# Mutating a nanobody against a bis(5'-nucleosyl)-tetraphosphatase

The target was bis(5'-nucleosyl)-tetraphosphatase [asymmetrical] from Planctomycetia, possibly a single domain of it: MAKHPIARSCGVLVLRDKLSQKKKTVAREFLLMRHKDRWDLPKGHVDLGETDHDCAMRELWEETGIERDDIAIDPTFRWETRYDVKWDGKPVEKTLVIFLGLLTREVKIKPTEHAGFEWFPWNPPHAVQKQTIDALLAAAEKHLAAQ

The starting binder was a nanobody of 126 residues: QVQLVESGGGLVQAGGSLRLSCAASGNIRSLAEMGWYRQTPGSQRELVATIDLNYRGGAGNTNYVDSVKGRFTISGDNAKNTVYLQMSSLKPEDTAVYYCNLYKALLFTLRVADYWGQGTQVTVSS

Predicted starting complex, target first:
Amino acid sequence: MAKHPIARSCGVLVLRDKLSQKKKTVAREFLLMRHKDRWDLPKGHVDLGETDHDCAMRELWEETGIERDDIAIDPTFRWETRYDVKWDGKPVEKTLVIFLGLLTREVKIKPTEHAGFEWFPWNPPHAVQKQTIDALLAAAEKHLAAQ
Amino acid sequence: QVQLVESGGGLVQAGGSLRLSCAASGNIRSLAEMGWYRQTPGSQRELVATIDLNYRGGAGNTNYVDSVKGRFTISGDNAKNTVYLQMSSLKPEDTAVYYCNLYKALLFTLRVADYWGQGTQVTVSS
């Protein structure tokens, strides 16, 4: 009998690009979700029997309405961070896994559990939020530049 | 990578109609725009019409050169990666080689790519 790993969450850093017909160029943005007085990613806990990727995609859909057909996931990007929490008085290491996605269609964001959302310009280096976000954006920048 | 196949050109009398088709093969799962350009000998290619492919169901934003507005209609079928140009009220000035174009983003880069068909001749006799 296997326990569900409640110490693992998966999410997606969502990018979108805007094409300029006349200039033949791209302007890039990234999605953050509003959670109280901070920014967050669409993410959630892994369900029993679920892969990290399937968790990230399910949570993306649940929290934003973005469907699998709306987004391409970069198979070579995986960002992890770990932090400790208390559960029933015991220390538990929580892992957050973030995949990188690029919208392939125009979508309307439909926040469910967040107060809202915003598209931020992709202009590295970023200083949006020290907790989680800035480190993730720096890792994604390095990854995308190496392409 | 991507190949474009045009069809539907030919000879037609002034005032007549033609429908051009352009099917894209290969993987275009990215932000993309398709369209038609035309060219006469000794001139640069001229934009005719474009449609973006970014919306479900193929109903994207369109753009037309002024000389064809009200006469030509571009439409798309995203399920088939195909765009159509319905040309009506054709004039001898519309005589040209019509080229299909696909302009798409390269995923996870800031670069774009252009793909062009081989062209199809449209000849409008007076």

The site on the target included strand residues such as L19, K24, R28, A72 and L100 to L102, helical residues D70 and L144, and loop residues such as Q21, E67 and T104 to K108. Both chains are numbered sequentially, with no antibody numbering scheme.

All structures and effects described here were computed from models of the interface, not measured. Each candidate was compared with the parent sequence, the best design up to that point. Mutations always refer to the binder.

## S30L

S30, in CDR1, only grazed target T104. Leucine there was predicted to be harmful, and the parent sequence stayed. The complex could not be modelled with confidence, so crowding by the larger side chain is only a guess.

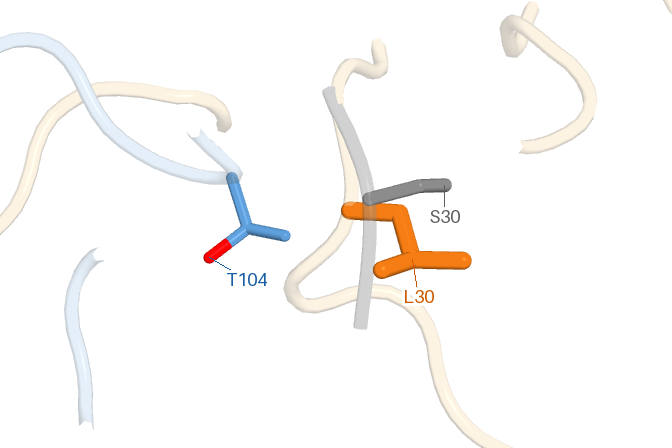
S30L beside target T104, with the old side chain gray, the new one orange and target residues blue. Here and below, any dashes link polar atoms that lie close in one sampled model; the text follows the consensus of the predictions, so the two can differ.

## F108L

F108, in CDR3, lay against a largely nonpolar target patch: A72, I73, D74, L100, G101, L102 and L144. The change to leucine was predicted to be very harmful and was discarded. No reliable pose emerged. Leucine is hydrophobic too, so the patch probably needed the breadth of an aromatic ring.

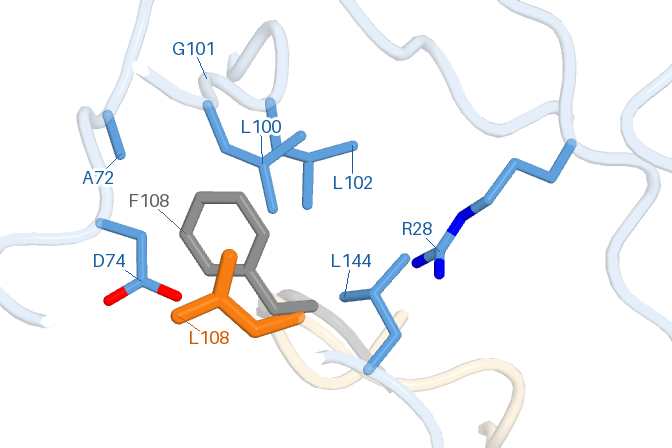
F108L with target R28, A72, L100, L102 and L144.

## F108W

The next candidate put tryptophan in place of the same phenylalanine, on the patch around target L100 and L102. This was predicted to be helpful, and W108 entered the parent sequence. It kept the patch contacts except I73 and added a backbone hydrogen bond to target R28. The larger ring plausibly filled the surface better while positioning the loop for that bond.

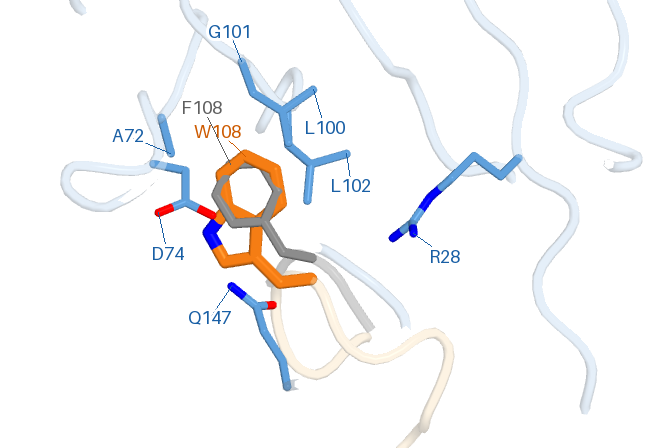
F108W with target R28, A72, D74, L100 and L102.

## G57D

G57, in CDR2, had no lasting contact with the target. Aspartate was predicted to be harmless but no improvement, so glycine stayed. D57 found no steady partner either, which fit the unchanged outcome, although binder R56 now touched target R105.

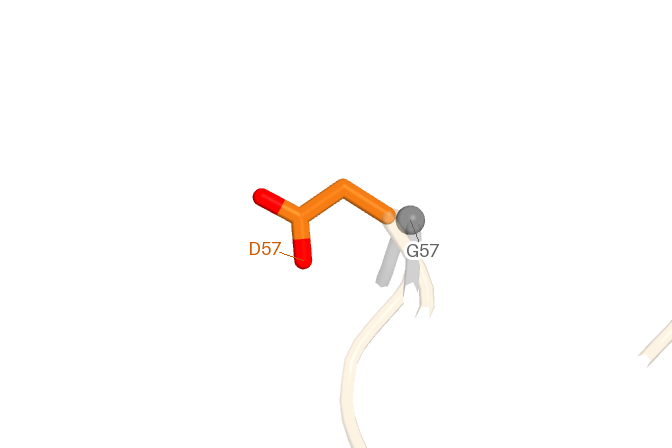
G57D, with no target residue close enough to draw.

## A105F

A105, in CDR3, made slight contact with target L19. The prediction for phenylalanine was very harmful, and it was dropped. Without a trustworthy pose the cause remained uncertain, but the space beside L19 may have been too tight for a ring.

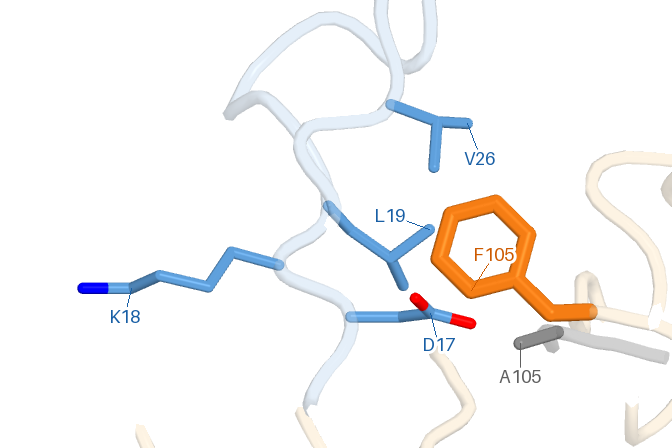
A105F with target D17, K18, L19 and V26.

## T109Q

T109, in CDR3, brushed target R28. Replacing it with glutamine was predicted to be harmful, so threonine remained. Q109 touched R28 just as lightly, and binder V112 gained contact with target V26. These contacts did not explain the decline.

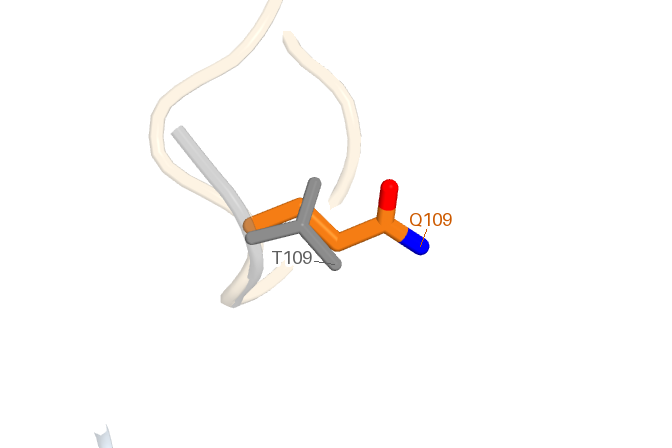
T109Q, with no target residue near enough to be shown.

## L31I

L31, in CDR1, rested against target D17. Its isomer isoleucine was predicted to be helpful and was carried forward. I31 reached target K18 and L19 as well as D17. In CDR2, binder N54 gained contact with target R105, while R56 pressed against target D70 and formed a backbone-to-backbone hydrogen bond with E106. Branching nearer the backbone may have seated both loops better.

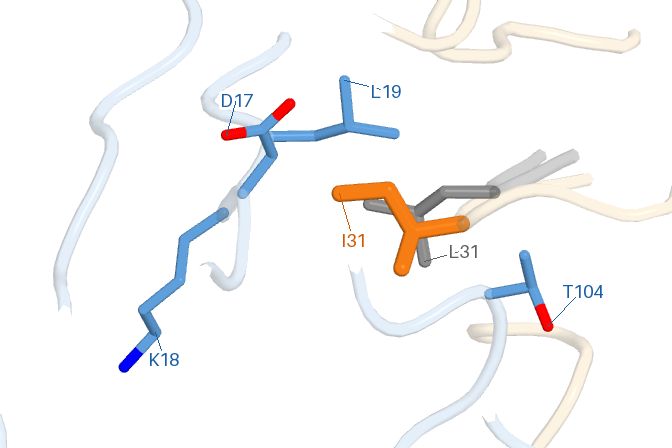
L31I with target D17, K18, L19 and T104.

## I31T, K104F and L110F

I31 lay against target D17, K18 and L19. In CDR3, K104 grazed target L19, and L110 met target V26 and R28. Changing them to threonine, phenylalanine and phenylalanine was predicted to be very harmful, and none was kept. The model gave no dependable arrangement of the complex. Lost hydrophobic surface at 31 or added bulk in CDR3 could have been responsible.

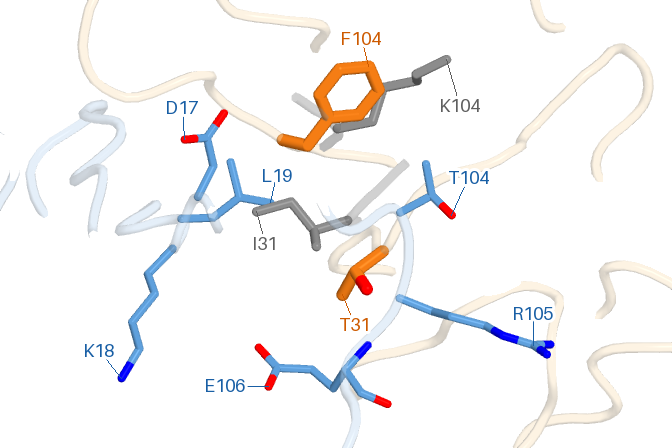
I31T and K104F, laid onto the earlier design's pose, with target D17, L19, T104 and E106.

## S30A and I31L

This candidate paired alanine at S30, which skimmed target T104, with a return to leucine at I31, which touched target D17 to L19. The pair was predicted to be harmful and was set aside. A30 still skimmed T104. L31 traded target K18 and L19 for T104 and R105, and binder R56 lost its backbone bond to target E106. That fit the earlier preference for isoleucine, though alanine may have contributed.

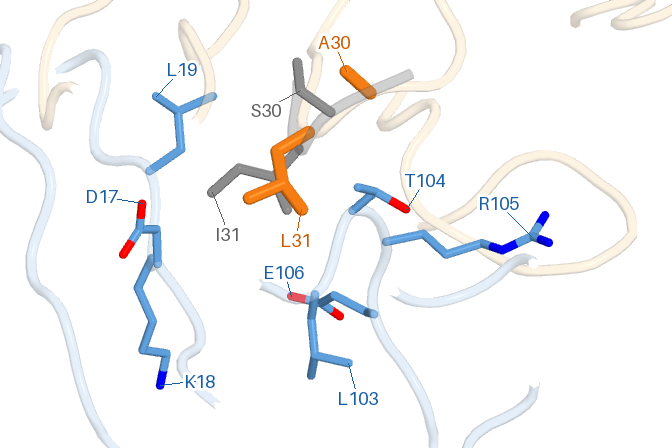
I31L and S30A with target D17, L19, T104 and R105.

## W108F

W108 covered the patch around target L100 and made a backbone hydrogen bond to R28. Restoring phenylalanine was predicted to be very harmful, so tryptophan stayed. F108 still covered the patch, reaching I73 and L144 too, but the R28 bond disappeared. Binder I31 also lost target D17 and K18, and binder R56 lost its bond to E106, suggesting that tryptophan steadied the wider interface.

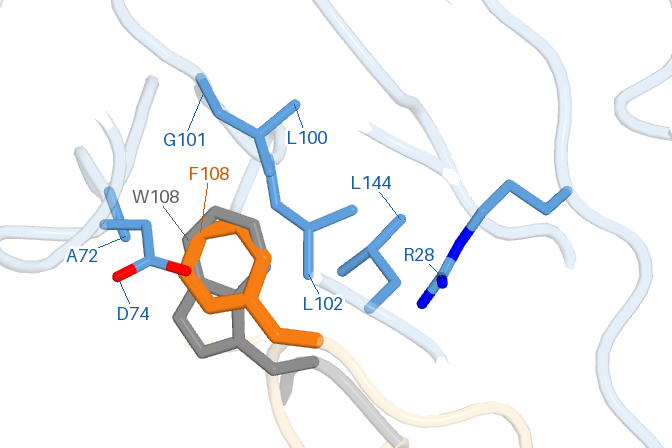
W108F with target R28, A72, L100, L102 and L144.

## E33I and Y103L

E33, in CDR1, lightly touched target L19 and Q21, while Y103, in CDR3, lay along target L19, S20, Q21 and K24. Together, isoleucine and leucine were predicted to be helpful, and both joined the parent sequence.

I33 sat firmly against L19 and Q21, and binder L103 kept the tyrosine's partners except S20. Binder V112 gained target K24 and T25, while I31 exchanged target D17 and K18 for T104. Surrounding L19 with aliphatic side chains probably suited that nonpolar residue, but neither mutation could be credited separately.

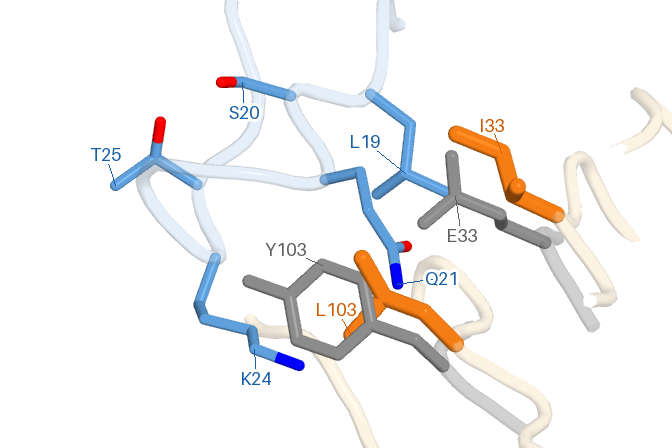
Y103L and E33I with target L19, S20, Q21 and K24.

## G57D, K104V and D114E

Binder G57 still lacked a steady partner, K104 grazed target L19, and D114, in CDR3, formed a salt bridge with target K24. The combination of aspartate, valine and glutamate was predicted to be helpful, and all three were retained.

D57 now touched target K108 and hydrogen-bonded to its backbone. V104 only grazed L19, while the longer E114 kept the salt bridge and also lay along K24. Binder T50, R56 and V112 gained contacts with target Q21, R105 and L19 respectively, although binder N101 lost a hydrogen bond to Q21. G57D alone had made no difference earlier, so the gain may have come from the other mutations or the changed background.

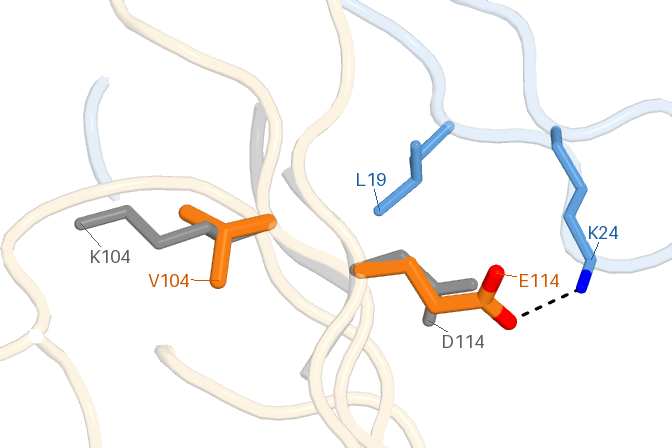
D114E and K104V with target L19 and K24.

## I33F and Y55W

I33 touched target L19 and Q21, and Y55, in CDR2, touched target E106. Enlarging them to phenylalanine and tryptophan was predicted to be harmless, without benefit, and the parent sequence stood. F33 kept the same partners and W55 added target V107. However, hydrogen bonds from binder Y37 to target Q21 and from binder R56 to target G65 were lost, and R56 lay near the like charge of target R105. Gains and losses may have cancelled.

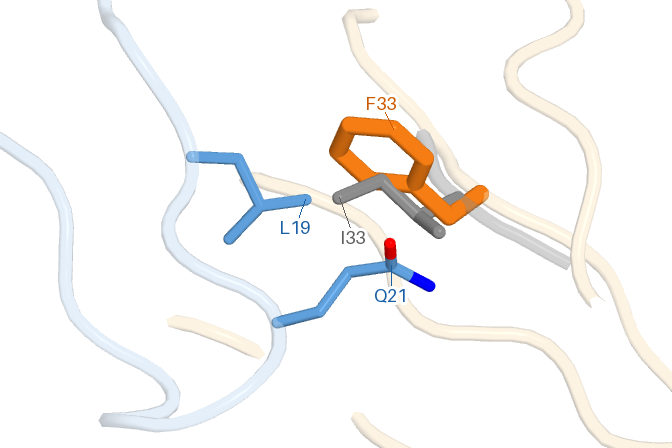
I33F with target L19 and Q21.

## L103P

Binder L103 lay against target L19, Q21 and K24. Proline was predicted to be very harmful here and was rejected. P103 lost K24, and binder I31, T50 and R56 lost contacts with target E106, Q21 and G65 respectively. Proline restricts the backbone and lacks an amide hydrogen, so it may have distorted the base of CDR3.

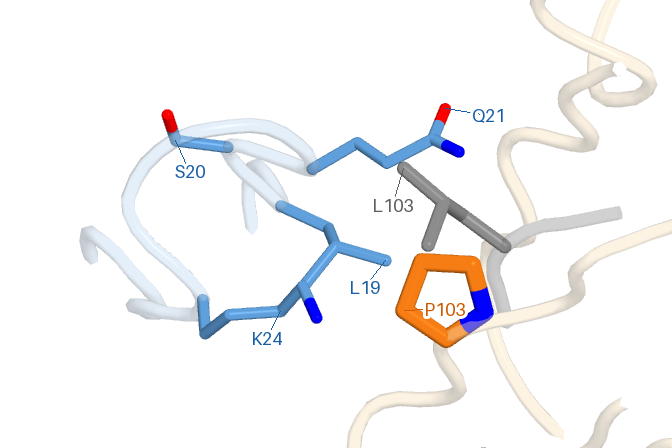
L103P with target L19, S20, Q21 and K24.

## I33M and W108F

With I33 against target L19 and Q21, and W108 on its patch and bonded to target R28, this candidate substituted methionine and phenylalanine. The predicted effect was harmful, and neither was adopted. M33 lost L19 and F108 again lacked the R28 bond, although binder R29 gained a hydrogen bond to the backbone of target I71. The result agreed with the preference for tryptophan, but left methionine's share unresolved.

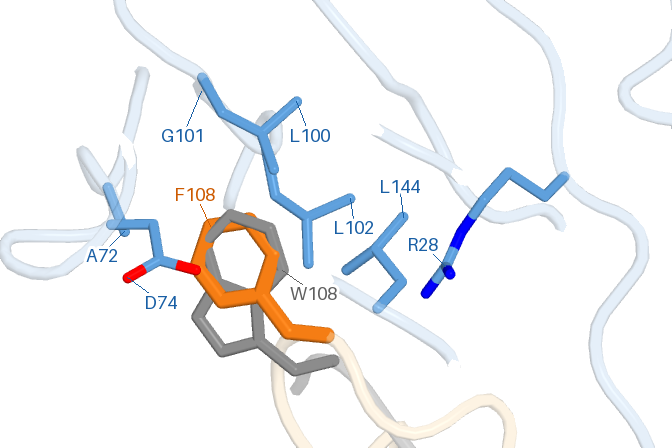
W108F with target R28, A72, D74, L100 and L102.

## A32D

A32, in CDR1, was in marginal contact with target L19. Aspartate was predicted to be harmful, so alanine remained. D32 hardly touched L19 either, but binder I31 lost target R105 and E106, and binder R56 lost its backbone bond to E106. A charge beside nonpolar L19 may have displaced the loop.

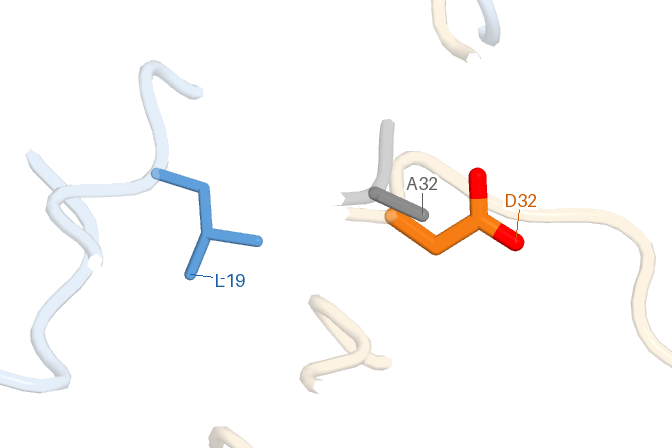
A32D beside target L19.

## The resulting design

The best design overall carried L31I, E33I, G57D, Y103L, K104V, F108W and D114E: QVQLVESGGGLVQAGGSLRLSCAASGNIRSIAIMGWYRQTPGSQRELVATIDLNYRDGAGNTNYVDSVKGRFTISGDNAKNTVYLQMSSLKPEDTAVYYCNLLVALLWTLRVAEYWGQGTQVTVSS

It was predicted to be much better than the starting nanobody, and its interface was modelled with confidence.

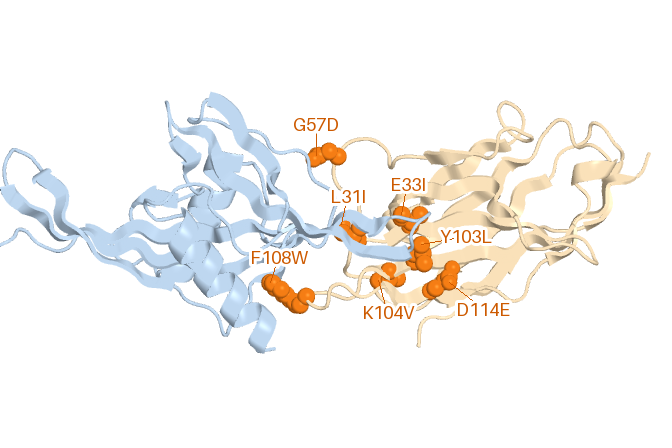
The whole final complex, with the target pale blue, the binder pale orange and side chains that differ from the start as orange spheres.

## What this target wants from a binder

The predictions favored a large aromatic side chain at binder position 108, covering the patch around target A72, L100, L102 and L144. Tryptophan did best, with a backbone hydrogen bond to target R28. Around target L19 they favored branched aliphatic residues: isoleucine at 31 and, tested together, isoleucine at 33 and leucine at 103.

Polar contacts completed the modelled interface. Binder R56, never varied, formed salt bridges with target E67 and D70, and the backbones of binder N54 and R56 bonded to target E106. Binder D57 met the backbone of target K108 and binder E114 paired with target K24, although their individual value in the final design was not established.

The predictions argued against leucine or phenylalanine at 108, proline at 103, aspartate at 32 and glutamine at 109. They also disfavored leucine at 30 and phenylalanine at 105, where small residues that scarcely touched the target were better left alone.